Scientist: The target is a GreA/GreB family transcription elongation factor from Propionibacteriales.

Target sequence: MSLLDHQIHQLSESARKRLQNEAAELTRRRAELLAEQGSEKGGDLVDQAWFATQQMEIENIDRRLARIEELLSATTVVSDAPEDTVAVGSVVTLRFNDGSTETYQVGLIEEQDGDVVALTPTSPLGRTLLGHQVGDKVTYDAPAGKMTVEIVEVRAA

Starting minibinder sequence: SGPQRDADIARRDAVLPQALALLAYLQRTYVNPEEGPPFSDFQRDLAELAGLFRELRALRARIRAQ

Predicted structure:
Amino acid sequence: MSLLDHQIHQLSESARKRLQNEAAELTRRRAELLAEQGSEKGGDLVDQAWFATQQMEIENIDRRLARIEELLSATTVVSDAPEDTVAVGSVVTLRFNDGSTETYQVGLIEEQDGDVVALTPTSPLGRTLLGHQVGDKVTYDAPAGKMTVEIVEVRAA
Amino acid sequence: SGPQRDADIARRDAVLPQALALLAYLQRTYVNPEEGPPFSDFQRDLAELAGLFRELRALRARIRAQ
Repeated sequence: MSLLDHQIHQLSESARKRLQNEAAELTRRRAELLAEQGSEKGGDLVDQAWFATQQMEIENIDRRLARIEELLSATTVVSDAPEDTVAVGSVVTLRFNDGSTETYQVGLIEEQDGDVVALTPTSPLGRTLLGHQVGDKVTYDAPAGKMTVEIVEVRAA
Repeated sequence: SGPQRDADIARRDAVLPQALALLAYLQRTYVNPEEGPPFSDFQRDLAELAGLFRELRALRARIRAQ
């Protein structure tokens, strides 16, 4: 298995911990809903609608919990990246040939913490960035042709 | 009876149709979860609906006690 394939199936320890915390919170919320549950058969229209509302929320929670379990079972944990080296979970700032800069978080969408745009490691740019350090210039295949970018900042998320 | 009871009835009558409409909308929209909005949008709408029915249950109890 290539190094690239290995990183595609990985989550940072920080991202996995966020998913585990979300699952714990959703499990607690699910229990609260069950404790508040009304009777559909024994109630009037308001009671029946209340019960239906609770059931929809429980089903939505169960769907999210199932997704979290899939992510946790299908990926391996990796340590958060060392400073200055691009890895899964890294937040990188790139300088493009026109002098503009853009900031990305490398990894699956679940690595995203806040508003930073995710850059998947399978993309031409993402594949090229992995393992490089601050100060490196890297060249990747873009639709308009080869592009060169400079890595000006790398930090942990 | 009294003005407080009338206010509670008026509030119930204003809120109940909104709650039932939102419930019907959520039931239609989320029947197929693959086509529904993201989890956070659905959870937010459910929280609003739960709040409306919680208020309606409280109003029902107050009206019965008056």

Colleague: All the structures and binding outcomes here are predicted rather than measured.

Scientist: What does the binder change Phe53Ile do? Phe53, on the second helix, rests against the target's Ala49 and Trp50.

Colleague: It ranks about the same, so the starting design remains the current lead. Isoleucine keeps both partners, although binder Arg57 loses its salt bridge to target Asp47. This patch apparently needs no aromatic ring.

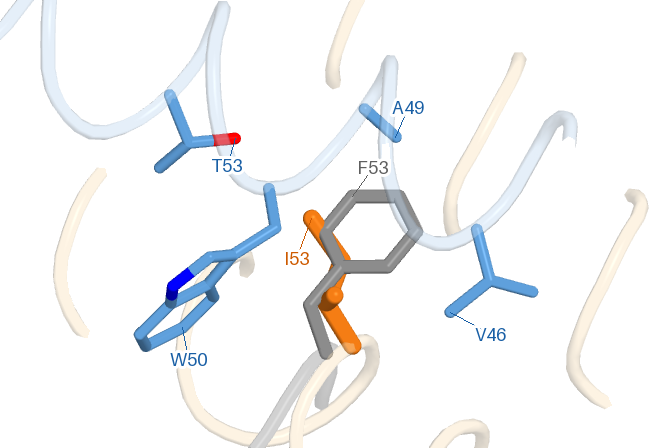
Binder Phe53Ile, with the old side chain gray, the new one orange, and target Val46, Ala49, Trp50 and Thr53 blue. These views use one predicted model apiece and draw its polar contacts as dashes; the description keeps to bonds found in a majority of the models.

Scientist: And Leu46Glu/Arg54Glu/Arg57Glu/Arg60Asp? Binder Leu46 touches target Met56 and Glu57. Arg54 and Arg57 lie against target Trp50, Arg57 pairs with target Asp47, and Arg60 with Asp44 and Asp47.

Colleague: Predicted binding is weaker, and the binder has no reliable placement. Acids facing an acidic surface are probably repelled, but no single change can be blamed.

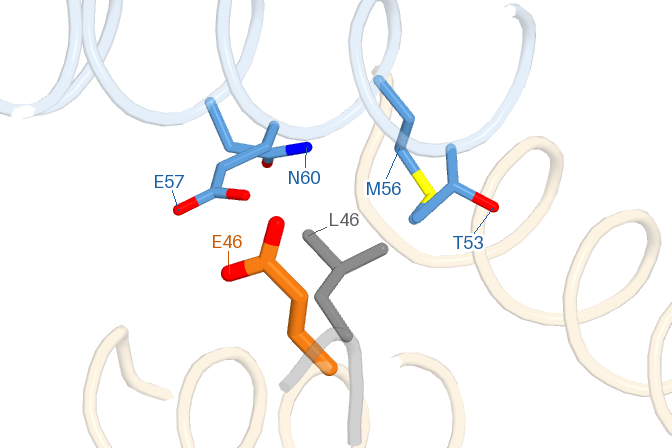
Binder Leu46Glu beside target Thr53, Met56, Glu57 and Asn60.

Scientist: What about Arg57Lys alone, replacing the arginine that meets target Asp47 and Trp50?

Colleague: The ranking holds level, and the current lead stays. Lysine still lies against Trp50 but pairs with target Glu40 instead, while binder Ala50 also settles on Trp50. One long, positive side chain seems to stand in for another.

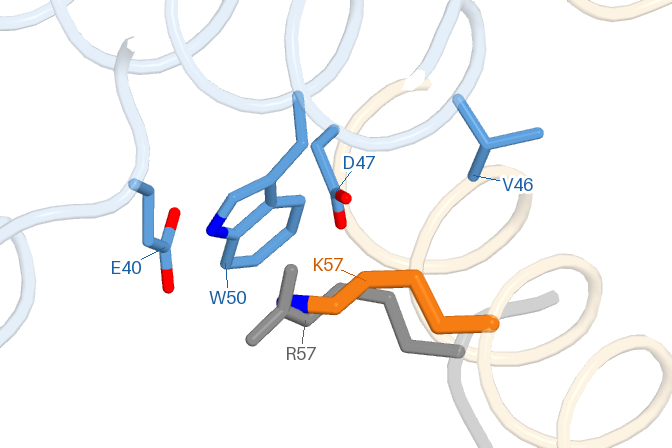
Binder Arg57Lys with target Glu40, Val46, Asp47 and Trp50.

Scientist: How does Leu20Ile/Phe42Asp/Phe53Val/Arg57Asn fare? Binder Leu20 grazes target Ala49, Phe42 touches target Asn60, and Phe53 and Arg57 cover target Asp47, Ala49 and Trp50.

Colleague: It ranks worse, with no dependable bound arrangement. Shorter or more polar side chains may bury less of the target, though this trial cannot separate their effects.

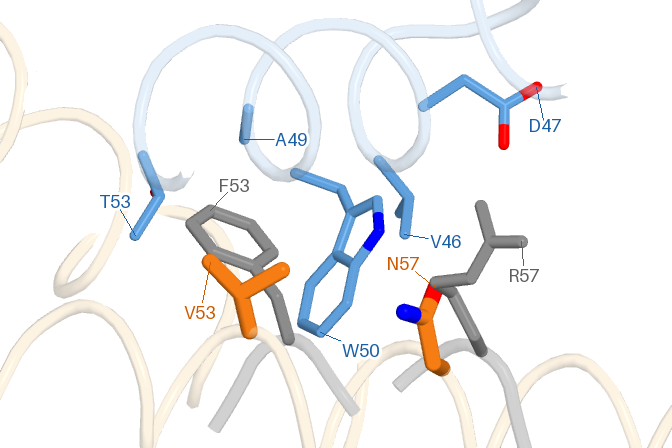
Binder Phe53Val/Arg57Asn near target Val46, Asp47, Ala49, Trp50 and Thr53.

Scientist: Binder Arg54 leans on target Trp50. What happens with Arg54Val?

Colleague: Predicted binding is essentially unchanged, so the arginine stays. Valine makes no lasting target contact, and the salt bridge from binder Arg57 to target Asp47 disappears. That suggests neither interaction contributes much.

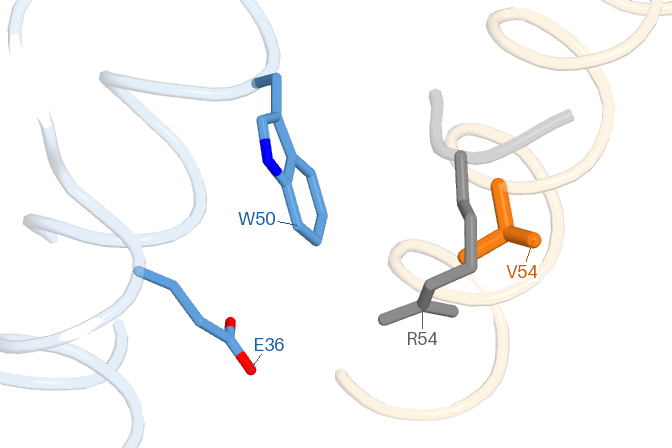
Binder Arg54Val with target Glu36 and Trp50.

Scientist: And Ala50Lys, where the binder's alanine only skims target Trp50 and Thr53?

Colleague: It ties with the current lead and is not kept. Lysine reaches Trp50 and pairs with target Glu57, but sits near the target's positive Arg29. Binder Tyr30 gains a backbone hydrogen bond with target Arg63, while binder Leu46 and Arg54 lose target Met56 and Trp50, respectively. The gains and costs may cancel.

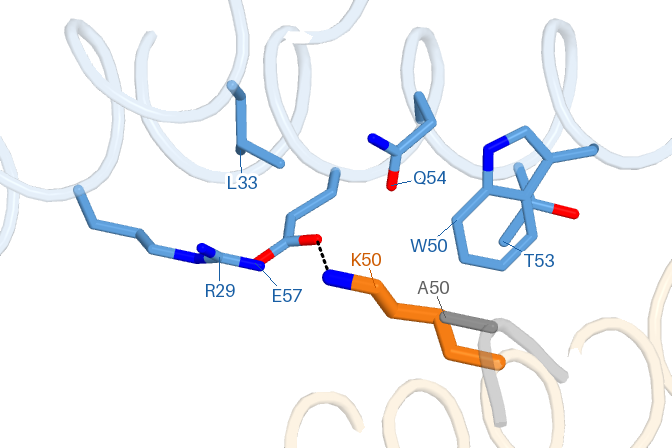
Binder Ala50Lys among target Arg29, Trp50, Thr53 and Glu57.

Scientist: What does Arg57Met do to the binder position that meets target Asp47 and Trp50?

Colleague: Predicted binding is far stronger, and this becomes the current lead. Methionine gives up the salt bridge and lies across target Val46 and Trp50. A flexible, uncharged chain probably suits that hydrophobic patch better than arginine or lysine does. Elsewhere, binder Tyr30 gains the backbone hydrogen bond with target Arg63, Phe39 reaches target Ile61, and Phe42 reaches target Glu57. Binder Leu46 and Arg54 again lose target Met56 and Trp50.

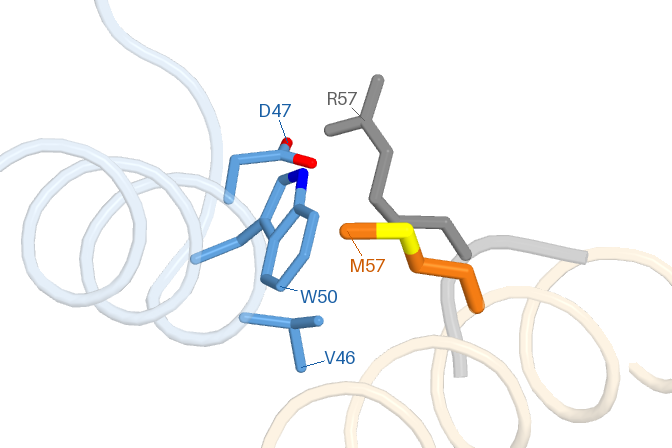
Binder Arg57Met beside target Val46, Asp47 and Trp50.

Scientist: Next is Phe39Tyr/Phe42Ser/Phe53Ile/Arg60His. Binder Phe39 sits among target Leu26, Asn60, Ile61 and Arg64, and Phe42 against target Met56, Glu57 and Asn60. Phe53 covers target Ala49 and Trp50, and Arg60 pairs with target Asp44 and Asp47.

Colleague: That ranks far worse, and the binder's position becomes uncertain. Since Phe53Ile alone is tolerated in the starting design, suspicion falls on the added hydroxyl at 39, the missing ring at 42 or the loss of arginine's charge at 60. None is isolated.

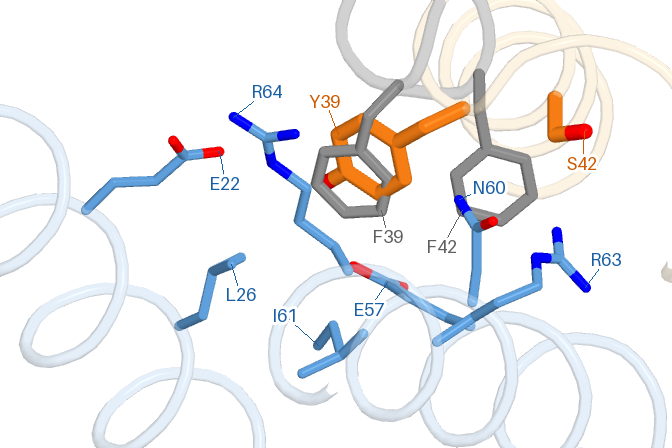
Binder Phe39Tyr/Phe42Ser with target Leu26, Glu57, Asn60, Ile61 and Arg64.

Scientist: Arg12, on the binder's first helix, has no consistent target partner. What about Arg12Phe?

Colleague: Predicted binding weakens. The ring reaches target Val46, and binder Gln43 hydrogen-bonds to target Asn60. Binder Tyr30 trades its backbone hydrogen bond for packing against target Glu59 and Arg63, while Phe39 loses target Ile61 and Phe42 loses target Glu57. The added contact may shift the binder at the expense of its other end.

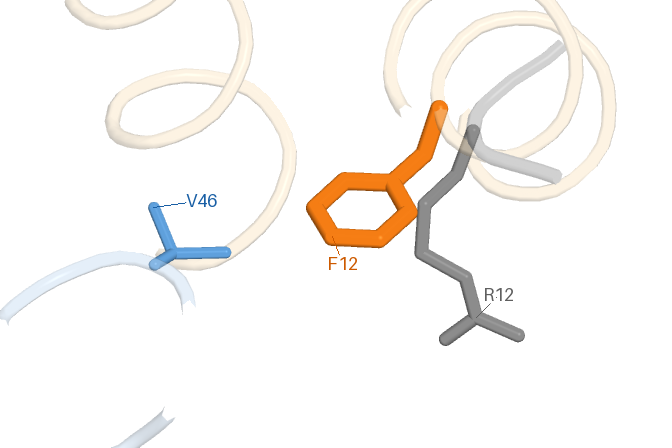
Binder Arg12Phe with target Val46.

Scientist: And Leu23Val? That first-helix leucine touches target Ala49, Thr53 and Met56.

Colleague: It ranks far worse, leaving no trustworthy picture of the complex. Valine is shorter, branches next to the backbone and is less comfortable in helices, so it may fail to reach that surface or unsettle the binder's helix.

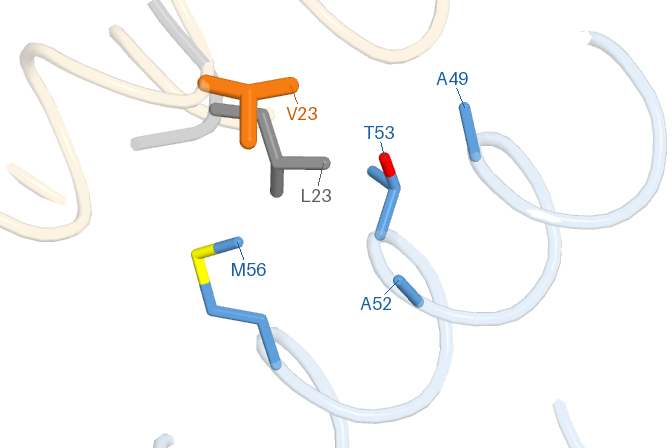
Binder Leu23Val facing target Ala49, Ala52, Thr53 and Met56.

Scientist: How does Ala50Lys do on the current lead, where the alanine rests against target Trp50?

Colleague: Here predicted binding is weaker. Lysine again meets target Trp50 and Glu57, with Arg29 close by. Binder Tyr30 gains packing on target Glu59, Asn60 and Arg63, but Phe39 and Phe42 lose target Ile61 and Glu57. The starting design lacks those last contacts, which may explain why the same change costs more here.

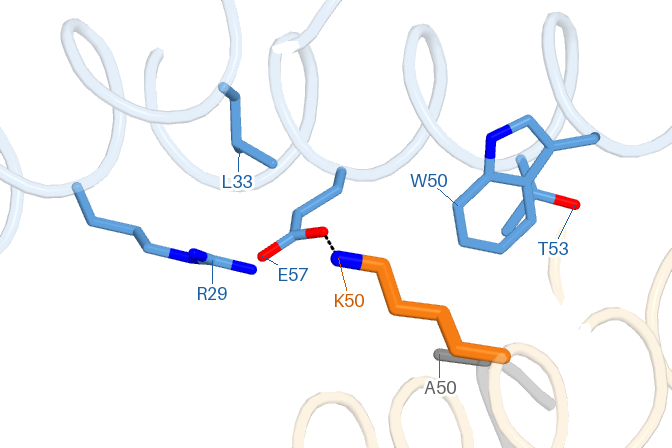
Binder Ala50Lys near target Arg29, Leu33, Trp50 and Glu57.

Scientist: What about Leu46Ala, where the binder's leucine now touches target Glu57?

Colleague: There is no clear difference, and leucine stays. Alanine only brushes Glu57, so the larger side chain seems to add little against this charged partner.

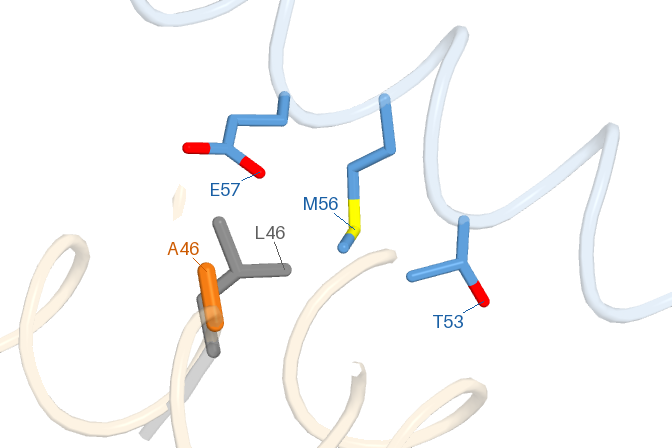
Binder Leu46Ala with target Thr53, Met56 and Glu57.

Scientist: Binder Met57 covers target Val46 and Trp50. What does Met57Tyr do?

Colleague: It ranks better and becomes the current lead. Tyrosine keeps both partners and hydrogen-bonds to target Asp47, while binder Phe53 also reaches Val46. The ring plausibly covers the hydrophobic patch while the hydroxyl satisfies the acid at its edge.

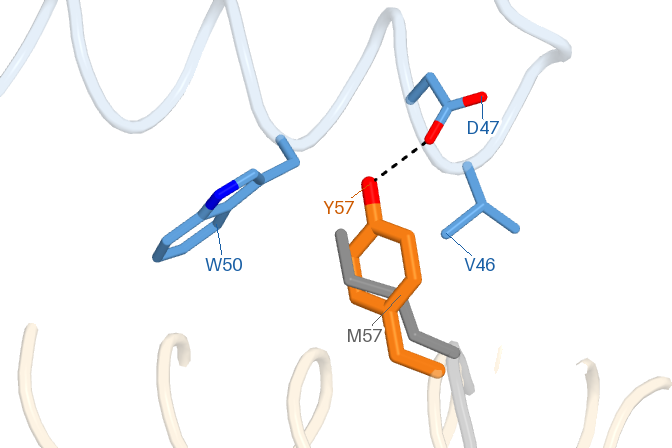
Binder Met57Tyr beside target Val46, Asp47 and Trp50.

Scientist: And Leu26Met/Gly36Glu/Phe53Leu/Tyr57Met? Binder Leu26 touches target Met56, and Gly36, in the loop, has no regular partner. Phe53 meets target Val46, Ala49 and Trp50, and Tyr57 meets target Val46, Asp47 and Trp50.

Colleague: Predicted binding is stronger, so the whole set passes into the current lead. Binder Met26 keeps target Met56, Glu36 just grazes target Arg63, Leu53 covers target Ala49 and Trp50, and Met57 holds target Val46 and Trp50 without the hydrogen bond.

Binder Tyr30 gains a backbone hydrogen bond with target Asn60, Val31 reaches target Met56, and Arg54 returns to target Trp50. Meanwhile, binder Leu23 loses target Thr53 and Met56, and Pro33 eases off target Arg63. The binder may be seated better overall, but no single change earns the credit, and this does not show that methionine beats tyrosine.

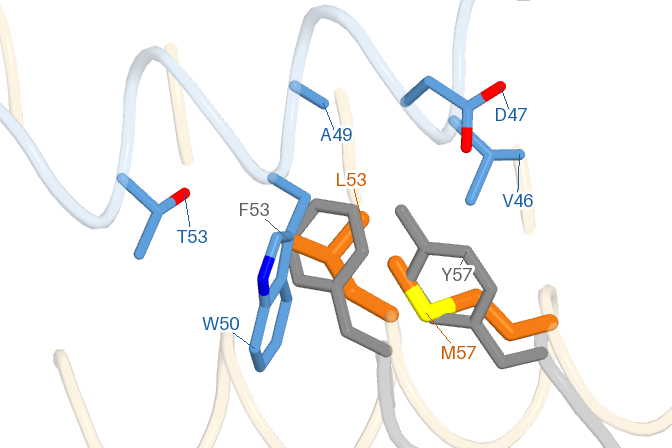
Binder Phe53Leu/Tyr57Met with target Val46, Asp47, Ala49, Trp50 and Thr53.

Scientist: Pro33, in the binder's loop, now only skims target Arg63. What happens with Pro33Trp?

Colleague: The rank is much the same, so proline stays. Tryptophan lies against Arg63, and binder Leu20 gains target Leu45. The contacts don't explain why this extra packing brings no benefit.

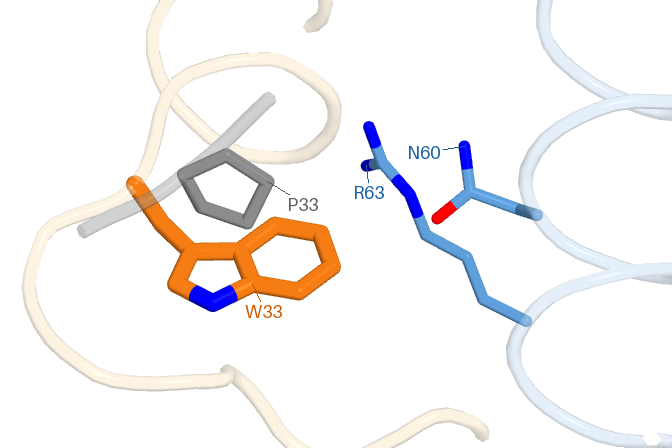
Binder Pro33Trp near target Asn60 and Arg63.

Scientist: How about Leu53Phe, at the binder leucine covering target Ala49 and Trp50?

Colleague: Predicted binding is comparable, and leucine remains. Phenylalanine keeps the same partners. Binder Ala50 gains target Trp50 and binder Arg64 pairs with target Asp44, while binder Arg54 and Leu56 lose target Trp50 and Val46. Either hydrophobic residue seems to serve, so Phe53Leu alone probably does not explain the earlier combined gain.

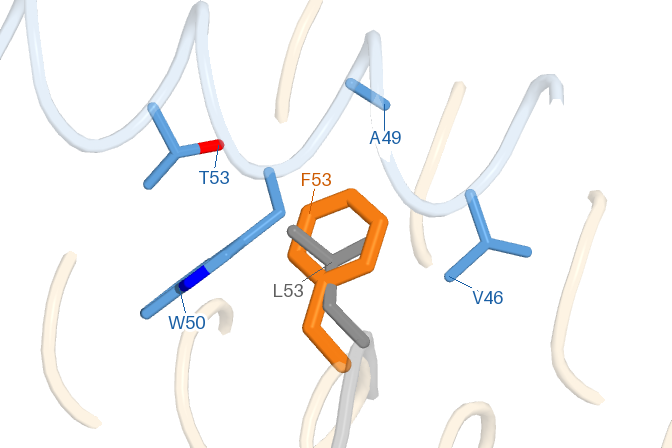
Binder Leu53Phe facing target Val46, Ala49, Trp50 and Thr53.

Scientist: And Leu20Ile? Binder Leu20 makes only glancing contact with target Leu45 and Ala49.

Colleague: It ranks level with the current lead and is not carried forward. Isoleucine settles against Leu45, and binder Glu36 forms a salt bridge with target Arg63. These contacts may be too peripheral to matter much.

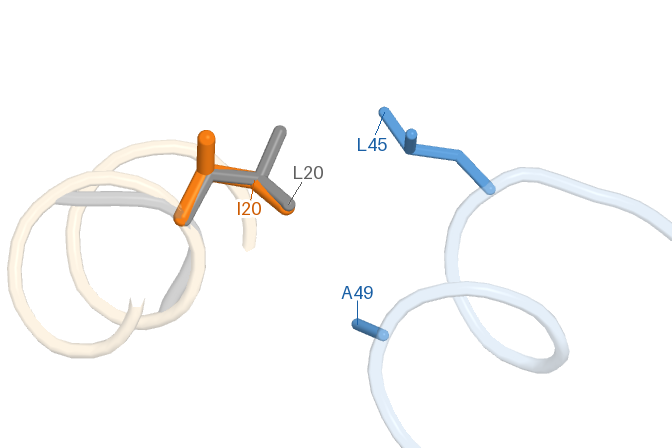
Binder Leu20Ile with target Leu45 and Ala49.

Scientist: Which design comes out best overall?

Colleague: The one carrying Leu26Met/Gly36Glu/Phe53Leu/Arg57Met relative to the start. It ranks far better than the starting design, and its interface is predicted with confidence.

Its sequence is: SGPQRDADIARRDAVLPQALALLAYMQRTYVNPEEEPPFSDFQRDLAELAGLLRELMALRARIRAQ

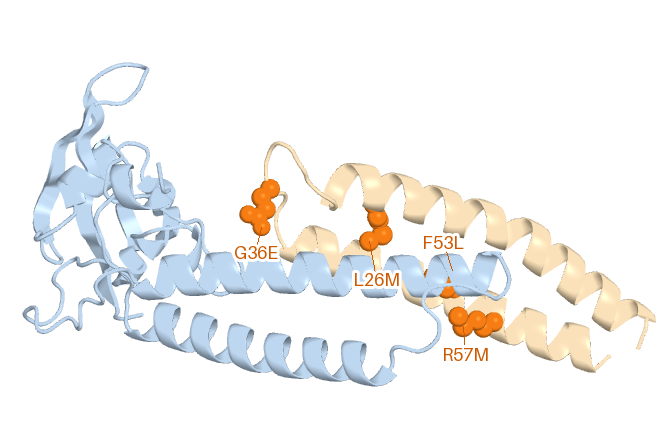
The final complex, with the target pale blue, the binder pale orange, and the side chains that differ from the start as orange spheres.

Scientist: So what does this target want from a binder?

Colleague: The predictions most clearly favor a large, uncharged side chain at binder position 57, over target Val46 and Trp50. Methionine ranks far better than arginine, and tyrosine better again as a single change. They also favor leucine at binder position 23, beside target Ala49. Position 53 appears to want a sizeable hydrophobic residue, with isoleucine and leucine each matching phenylalanine.

The best design also keeps binder Phe39 and Phe42 around target Asn60, binder Met26 and Val31 on target Met56, and backbone hydrogen bonds between binder Tyr30 and target Asn60 and Arg63. Binder Arg60 supplies a positive charge for target Asp44 and Asp47. Support for these comes only from modelled contacts and combined changes. Binder positions 20, 33, 46 and 54 look more forgiving.

The predictions disfavor valine at binder position 23, a cluster of acids facing the target's acidic residues, and combinations that replace Phe42 with a small polar residue. They also warn against phenylalanine at 12 or lysine at 50, whose new contacts can come with lost packing at binder Phe39 and Phe42.